Student: The target is the Bet v I/Major latex protein domain-containing protein from Pentapetalae, and the binder is a nanobody, each numbered sequentially along its chain.
Target sequence: MGVFTYETEVVTKIPAAKLFNAVILDGDTLLPKIIPQAIKNVELIEGDGGPGSIKKITFGEGYQFKYVKHKVEAVDKENLSYSYSVIEGDALMNNALEKIVYETKVSPSPSGVGSICKSTSKYYTIGEFEIKEEQIKAGKDKSSALYKAIEAYLLANPDAY
Starting nanobody: QVQLVESGGGLVQAGGSLRLSCAASGRLYSDVVVGWFRQAPGKEREFVAVVLLGDGRTDYAHSVKGRFTISRDNAKNTVYLQMNSLKPEDTAVYYCAVDLFPFVPGGYDYWGQGTQVTVSS

Modelled complex:
């Protein structure tokens, strides 16, 4: 058993509080709107959205992952941080993974314009399971592309959040 | 780093069969997903079939389920699409694509150049 830890960092033009509100607090509505081909639906199946809540994410057609369940671990609106774990579903790779834990922090950019979204992901392995550097880079590129799409939406809709 | 080359396309009569191949140059890991997509003239690219290389798990578009079979030969670094009971509406350019990191939704990272399949009535 082991833990693979990866960090990502994405810079946006969106102020930190606005980005956090859109992506973290309203992501269940926003993400299916922006990338419906990837995320078909996000459903709150237990709790009120705070810590301990369970969300089911249904993926779009063409994904080998049909669904996952997220457990919300922590929400800190004051410090703009969020943590959840993947506790069930196809992303656990038929029990190669025990769980995946994601932690995200949004901070104002040092320039005073925009924000930095820093995420840490921890993959808890049961057996032999490796994520190679090329795969990590692909994941970082996808995360960057996702935040670019969110940024474009928020810039085009300045009153939304 | 991954290059994909499709082959096996051609002209076939309705009811016939074709087998497409997607050969990868570069390492495909067991937690990688390979998919087949197609694009007919004037239409958007659409999903056809997908396989997770490690455990062989598959899924199919409704329009091809029961007629098409995706498979892999990891030793040859190749994914196949067996197309049976072909119909004129299956006429399209067929592409294979790889998703190196399926844990983040965002689509496929590398695409092949495509192979033409034409089904005549």

Tutor: The structures are computed, and so is every verdict on binding: each reflects how a structure prediction model scored the interface, not a laboratory measurement.

Student: The first trial makes two substitutions, p.Tyr29Phe in CDR1 and p.Pro105Leu in CDR3. Does binding survive the pair intact?

Tutor: Yes, it is predicted to stay intact, but with no gain, so the starting design remains the working design. Tyr29 lies against target Lys132 and Gln135; Phe29 keeps both and adds Glu134. Pro105 touches target Ile39, while Leu105 reaches Ile35, Ile39, Tyr63 and Leu146. The contacts don't explain why this wider nonpolar coverage brings no predicted benefit, and the trial can't separate the two changes.

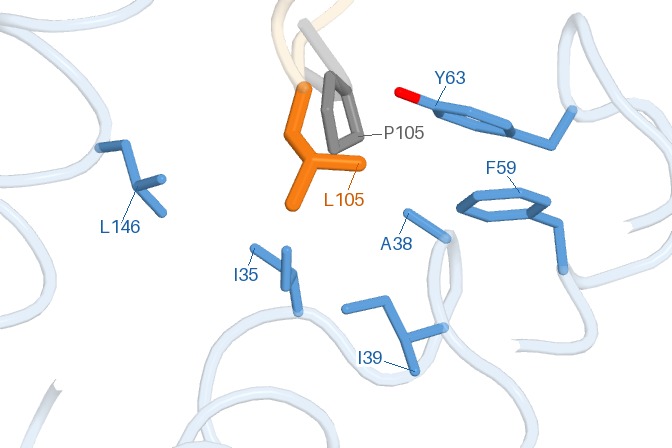
Close-up of p.Pro105Leu, with the old side chain in gray, the new one in orange and target residues including Ile35, Ile39, Tyr63 and Leu146 in blue. Throughout, dashed lines are the polar contacts of just the one model drawn; some don't hold up in repeat predictions, and the text doesn't count them.

Student: The next trial pairs p.Val33Ser in CDR1 with p.Gly106Gln in CDR3. I wonder if you could help me understand the effect on how well the binder recognises the target.

Tutor: Recognition is predicted to improve, and this double variant becomes the working design. Val33 only packs against target Gln64; Ser33 still packs there and also hydrogen-bonds to it. Gly106 loses its backbone hydrogen bond to target Tyr63, but Gln106 has a side chain that lies along Lys142, Ala145 and Leu146. A plausible reason is that both new side chains offer contacts the old ones could not. Which matters more is unresolved.

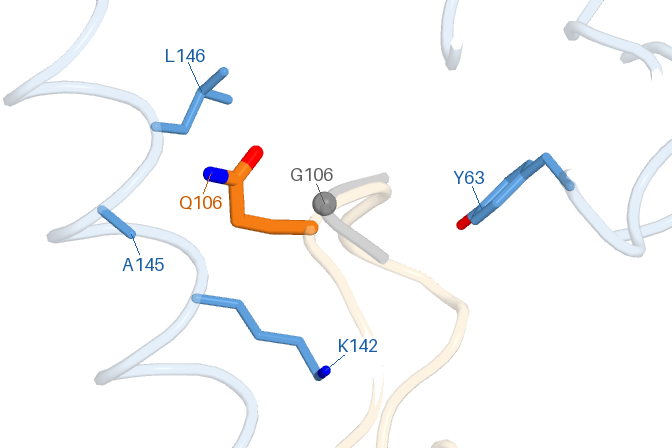
Close-up of p.Gly106Gln, with target residues Tyr63, Lys142, Ala145 and Leu146.

Student: Staying in CDR3, this trial combines p.Pro102Leu and p.Phe103Val. Do they improve binding, or are they a liability?

Tutor: Together they're a liability, and a large one by prediction; the working design stays. Before the change, Pro102 makes a backbone hydrogen bond to target Tyr63 and packs on Gln64 and Phe65. Phe103 sits among target Phe65, Ala91, Met93, Leu97, Ile100, Tyr123 and Phe129. The model can't place the variant reliably, so there are no new contacts to interpret. Valine may be too small to fill the space phenylalanine occupied, but Pro102 changed too, so that remains a suspicion.

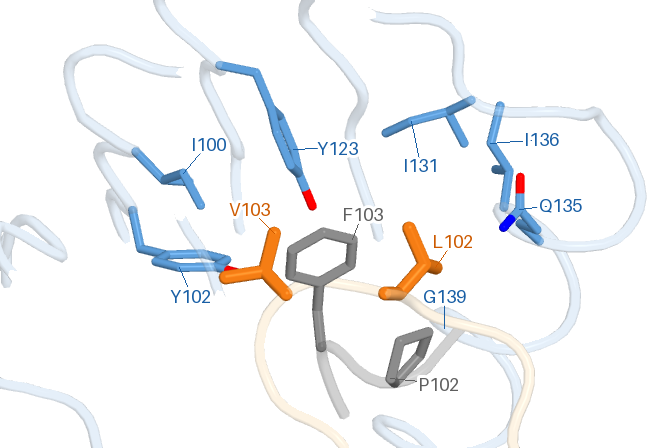
Close-up of p.Pro102Leu and p.Phe103Val, with target residues including Ile100, Tyr123, Ile131 and Gln135.

Student: Now p.Leu100Met, also in CDR3. Is it expected to be affinity-enhancing or affinity-reducing?

Tutor: Expected to be neither, so the working design is unchanged. Leu100 packs on target Glu134 and Ala138, and its backbone hydrogen-bonds to Gln135. Met100 keeps the Glu134 contact and the backbone bond but loses Ala138. Both side chains are nonpolar and similar in size, which probably explains the small effect.

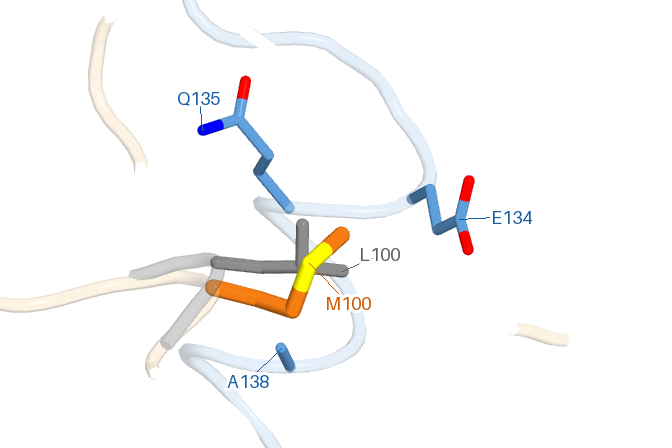
Close-up of p.Leu100Met, with target residues Glu134, Gln135 and Ala138.

Student: In this trial p.Asp99Asn removes a negative charge from CDR3. Does it improve binding to the target?

Tutor: No, it is predicted to make binding far worse, and the working design stands. Asp99 forms a salt bridge with target Lys142 and a hydrogen bond to Gln64. Asparagine is close in size but uncharged, so it can't form that salt bridge, the likeliest reason for the drop. The variant's own pose is too uncertain to show what replaces it.

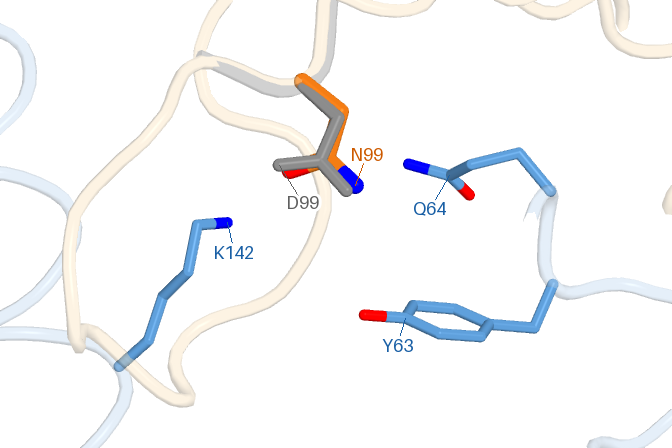
Close-up of p.Asp99Asn laid onto the earlier design's pose, with target residues Tyr63, Gln64 and Lys142.

Student: Back to position 105, with p.Pro105Val alone. Does binding survive it intact?

Tutor: No, it is predicted to weaken, so Pro105 stays in the working design. Pro105 packs on target Ala38 and Tyr63; Val105 keeps both and adds Ile39 and Phe59. Nearby, Phe101 swaps its packing on target Lys142 for a backbone hydrogen bond to it. Nothing in this list accounts for the loss. It's a useful warning that more contacts need not mean better predicted binding.

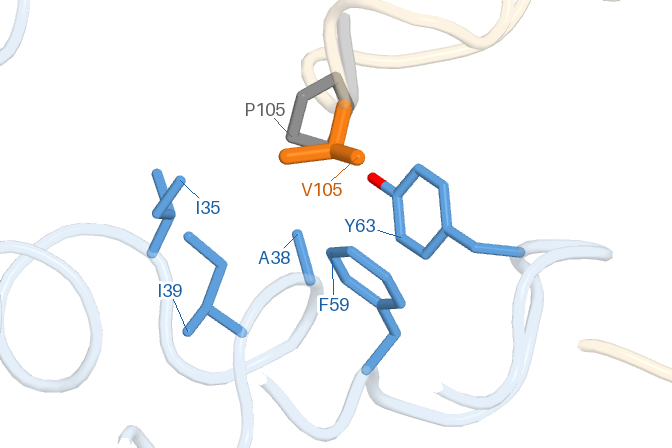
Close-up of p.Pro105Val, with target residues including Ala38, Ile39, Phe59 and Tyr63.

Student: This trial puts p.Pro105His together with p.Gly107Pro, both in CDR3. I wonder how the pair affects recognition of the target.

Tutor: Recognition is predicted to suffer, and the working design is kept. His105 holds on to target Tyr63 and gains Phe59 and Phe65, but loses Ala38. Gly107 had a backbone hydrogen bond to target Lys142; Pro107 loses it and makes only slight contact with Tyr63 and Lys142. That lost bond may contribute, since proline's backbone is less able to hydrogen-bond, but the two substitutions can't be told apart here.

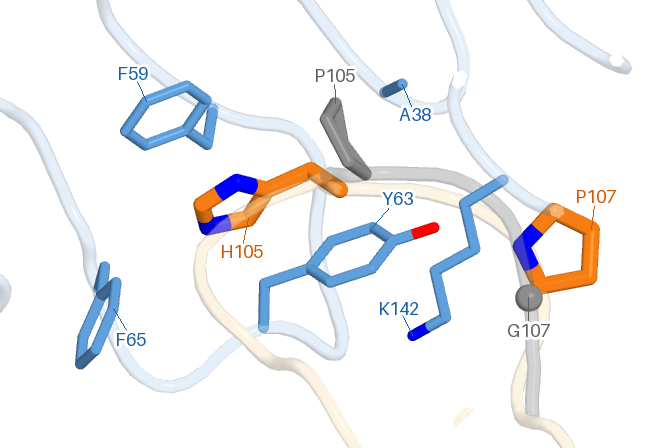
Close-up of p.Pro105His and p.Gly107Pro, with target residues including Phe59, Tyr63, Phe65 and Lys142.

Student: Next come p.Leu52Ile in CDR2 and p.Phe103Pro in CDR3. Do these improve binding, or are they a liability?

Tutor: A liability, with a large predicted loss, so neither is carried forward. Residue 52 shifts from target Met93 to Gln64. Of Phe103's many nonpolar neighbours, Pro103 keeps only Met93 and Tyr123. Binder Arg57 also loses its packing on target Asp90 and its hydrogen bond to that residue's backbone. Proline is smaller and lacks an aromatic ring, so it probably fills the site poorly, though Ile52 may share the blame.

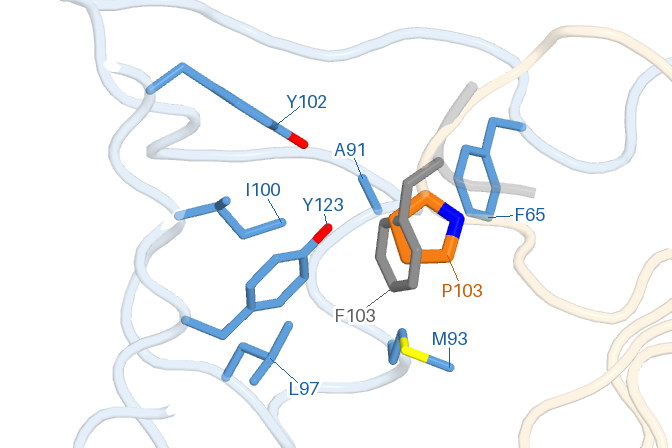
Close-up of p.Phe103Pro, with target residues including Phe65, Met93, Leu97 and Tyr123.

Student: Position 100 returns with p.Leu100Ile. Is that expected to be affinity-enhancing or affinity-reducing?

Tutor: Expected to be neither, and the working design keeps Leu100. Ile100 retains the packing on target Glu134 and Ala138 and the backbone hydrogen bond to Gln135, and it also packs on Gln135. Isoleucine has the same size and nonpolar character as leucine, which fits the lack of a clear change.

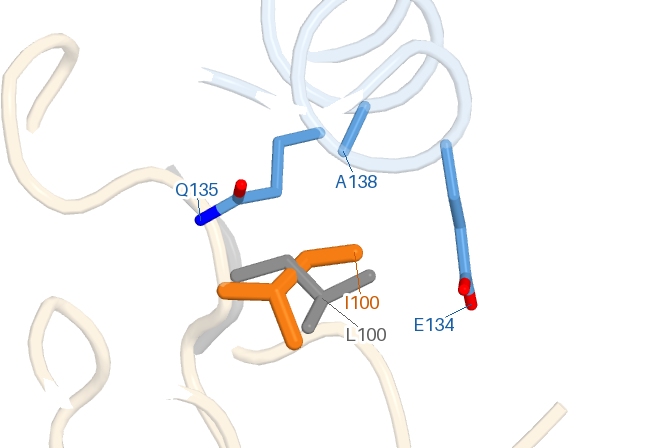
Close-up of p.Leu100Ile, with target residues Glu134, Gln135 and Ala138.

Student: What about p.Tyr108Phe, near the end of CDR3? Does losing the hydroxyl improve binding to the target?

Tutor: No, it's predicted to be roughly neutral, so the working design stays. Tyr108 makes only glancing contact with target Gly62, Gln64 and Lys142, and Phe108 grazes Lys142 alone. Ser33 also stops packing on Gln64, and Phe103 on Phe65. The hydroxyl probably contributes little because this side chain is only lightly engaged in the first place.

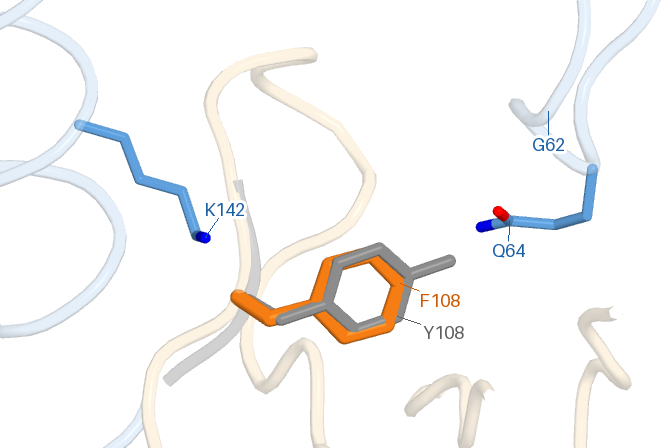
Close-up of p.Tyr108Phe, with target residues Gly62, Gln64 and Lys142.

Student: This trial tests CDR1 with p.Tyr29Gln. Does binding survive it intact?

Tutor: Yes, predicted intact, though no better, so Tyr29 remains in the working design. Gln29 still packs on target Lys132 and Gln135, just as Tyr29 does. The one contact lost is elsewhere, between binder Asp59 and target Lys66. An aromatic ring seems unnecessary at this spot, perhaps because its neighbours are polar and a polar chain can lie against them too.

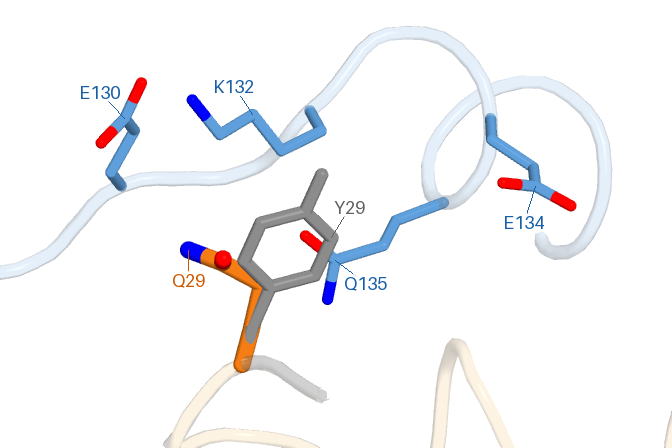
Close-up of p.Tyr29Gln, with target residues Glu130, Lys132, Glu134 and Gln135.

Student: Asp99 changes again, this time by p.Asp99Ser. How does that affect recognition of the target?

Tutor: Recognition is predicted to suffer badly, and Asp99 is retained. The starting point is the same salt bridge to target Lys142 and hydrogen bond to Gln64. Serine is smaller and uncharged, so it can't replace the salt bridge, which again is the likely cause. As with asparagine, the model finds no dependable pose for the variant.

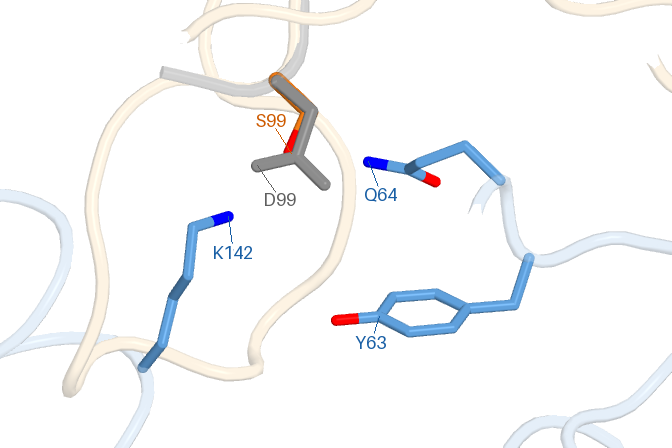
Close-up of p.Asp99Ser laid onto the earlier design's pose, with target residues Tyr63, Gln64 and Lys142.

Student: In CDR1, p.Asp31Asn also trades a negative charge for a neutral amide. Does it improve binding, or is it a liability?

Tutor: It's predicted to improve binding, and it joins the working design. Asp31 hydrogen-bonds to target Gln135. Asn31 keeps that bond, and its side chain adds another to the backbone of Glu130. Unlike Asp99, this residue has no salt bridge to lose, so the extra hydrogen bond may come without a matching cost.

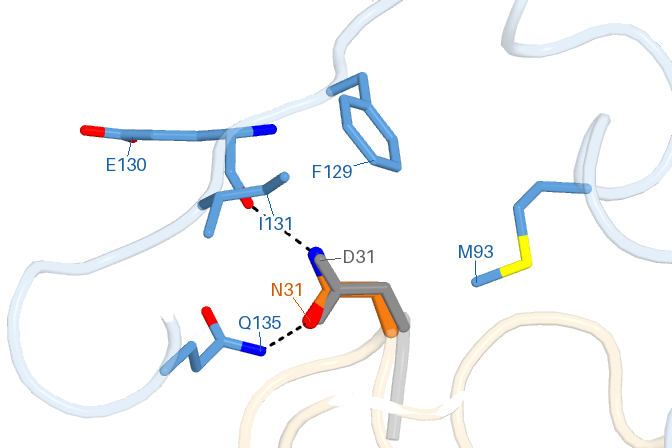
Close-up of p.Asp31Asn, with target residues including Met93, Glu130 and Gln135.

Student: Now p.Val104Leu in CDR3. Is it expected to be affinity-enhancing or affinity-reducing?

Tutor: Expected to be enhancing, so Leu104 enters the working design. Val104 packs on target Lys142; Leu104 does too, and its backbone also hydrogen-bonds to that lysine. Other contacts shift both ways: Asn31 gains target Met93 and Leu52 gains Phe65, while Ser33 loses its packing on Gln64 and Phe101 its packing on Lys142. The larger nonpolar side chain may simply settle better against Lys142.

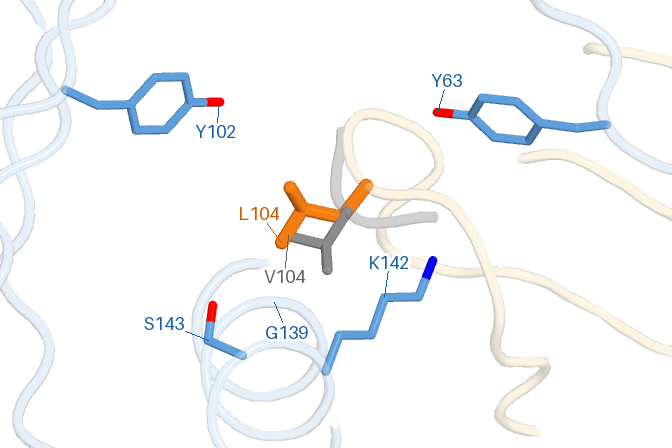
Close-up of p.Val104Leu, with target residues including Tyr63, Gly139, Lys142 and Ser143.

Student: This trial joins p.Leu52Ile in CDR2 to p.Tyr108Trp in CDR3. Does the pair improve binding to the target?

Tutor: No, it's predicted to make binding worse, and the working design is unchanged. Ile52 keeps target Phe65 and Met93 and adds Gln64. Trp108, despite its size, only skims Gly62 and Gln64. Meanwhile Tyr29 loses target Glu134, and Arg57 loses Gln64 and Phe65. Those losses may outweigh the gains, but the trial doesn't show which substitution causes them.

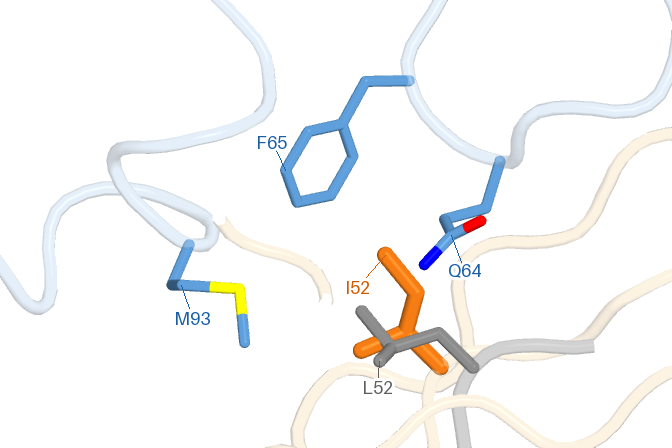
Close-up of p.Leu52Ile, with target residues Gln64, Phe65 and Met93.

Student: Two CDR3 changes come together here, p.Phe103Leu and p.Pro105Arg. Does binding survive them intact?

Tutor: No, it is predicted to weaken greatly, so both are left out. Phe103 now has a backbone hydrogen bond to target Tyr63 and packs on Met93, Leu97, Tyr123, Phe129 and Ile131. Leu103 loses that bond and packs only on Ala91, Met93 and Tyr123. Arg105 keeps Phe59 and Tyr63 but loses Ala38. A charged arginine may suit this mostly nonpolar patch poorly, but the pair alone can't prove it.

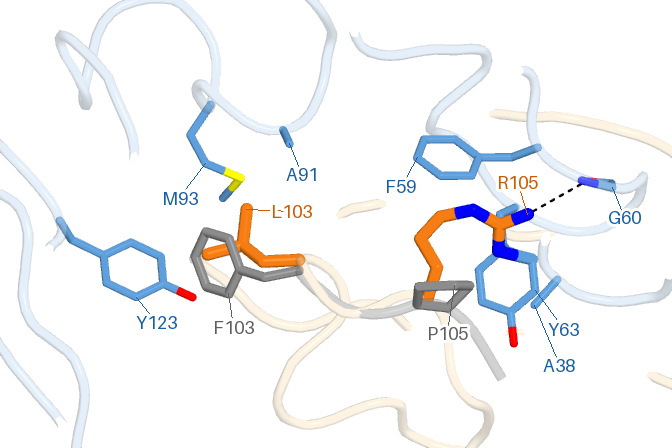
Close-up of p.Phe103Leu and p.Pro105Arg, with target residues including Ala38, Phe59, Tyr63, Met93 and Tyr123.

Student: And if Asp99 becomes a large aromatic, p.Asp99Tyr? I wonder what that does to recognition of the target.

Tutor: Recognition is predicted to suffer severely, and Asp99 stays in the working design. Tyr99 packs on target Tyr63, but the salt bridge to Lys142 is gone. Ser33 also loses its hydrogen bond to Gln64. The new packing evidently doesn't compensate in the prediction, most likely because tyrosine can't supply the missing negative charge.

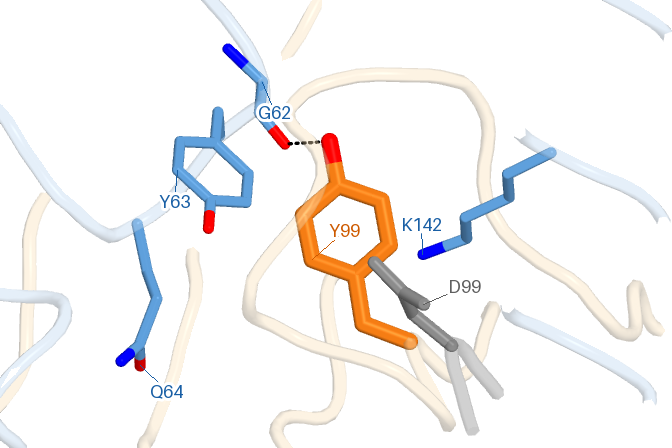
Close-up of p.Asp99Tyr, with target residues Gly62, Tyr63, Gln64 and Lys142.

Student: This trial takes p.Phe103Leu by itself. Does it improve binding, or is it a liability?

Tutor: Neither; it's predicted to be neutral, and Phe103 is kept. Leu103 retains the backbone hydrogen bond to target Tyr63 and packs on Ala91, Met93 and Tyr123, though it gives up Leu97, Phe129 and Ile131. Leucine is probably still large and nonpolar enough for the site. This also suggests that the earlier loss with Arg105 came from the arginine or from the combination, not from Leu103 alone.

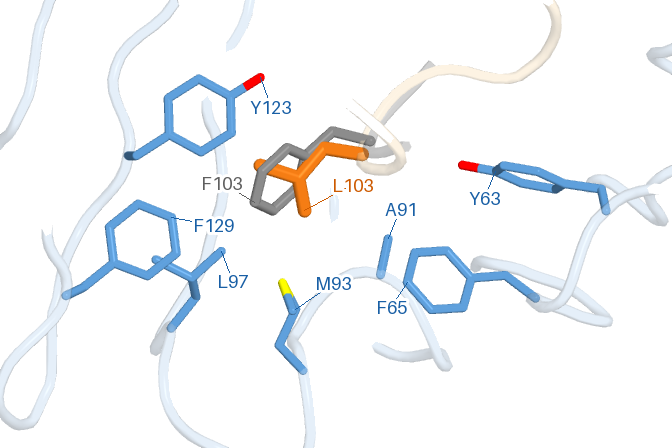
Close-up of p.Phe103Leu, with target residues including Tyr63, Ala91, Met93, Leu97 and Phe129.

Student: Which design is best overall, then?

Tutor: The one carrying Asn31, Ser33, Leu104 and Gln106, which is predicted to bind far better than the starting nanobody.
Best design: QVQLVESGGGLVQAGGSLRLSCAASGRLYSNVSVGWFRQAPGKEREFVAVVLLGDGRTDYAHSVKGRFTISRDNAKNTVYLQMNSLKPEDTAVYYCAVDLFPFLPQGYDYWGQGTQVTVSS

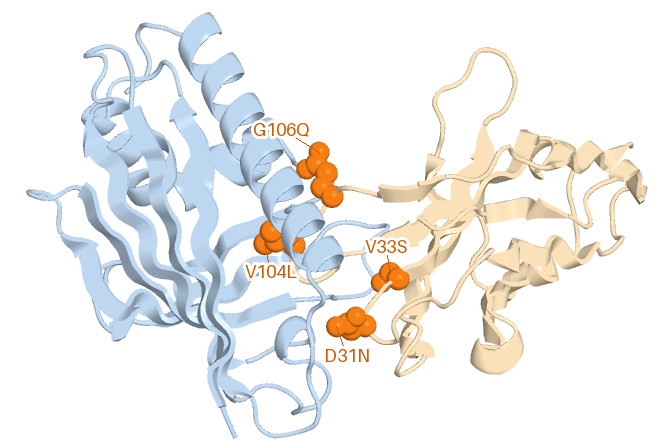
The whole final complex, with the target in pale blue, the binder in pale orange and the side chains that differ from the start as orange spheres.

Student: What does this target want from a binder?

Tutor: The predictions favor a negative charge at binder position 99, facing target Lys142: Asn, Ser and Tyr all cost dearly there. Position 103 calls for a sizeable nonpolar side chain among target residues such as Met93 and Tyr123. Phe and Leu serve about equally, while Val and Pro appear only in badly losing pairs.

At position 31, a neutral Asn that hydrogen-bonds to target Gln135 and the Glu130 backbone is favored over Asp. At 104, Leu is favored over Val against Lys142. Ser33 and Gln106 are favored as a pair, with their separate shares unknown.

Position 105 is best left as Pro. Val is predicted to weaken binding, His and Arg occur only in losing pairs, and Leu was neutral alongside Phe29 in the starting design. Positions 29 and 100 look tolerant: Gln works at 29, and Met or Ile at 100. Phe is also tolerated at 108.

Avoid giving up the charge at 99, and be wary of shrinking residue 103. Treat Ile52, Pro107 and Trp108 with caution too, though each was tried only alongside another change. Above all, don't judge a substitution by counting its contacts: Val105 gains some and is still predicted to bind less well.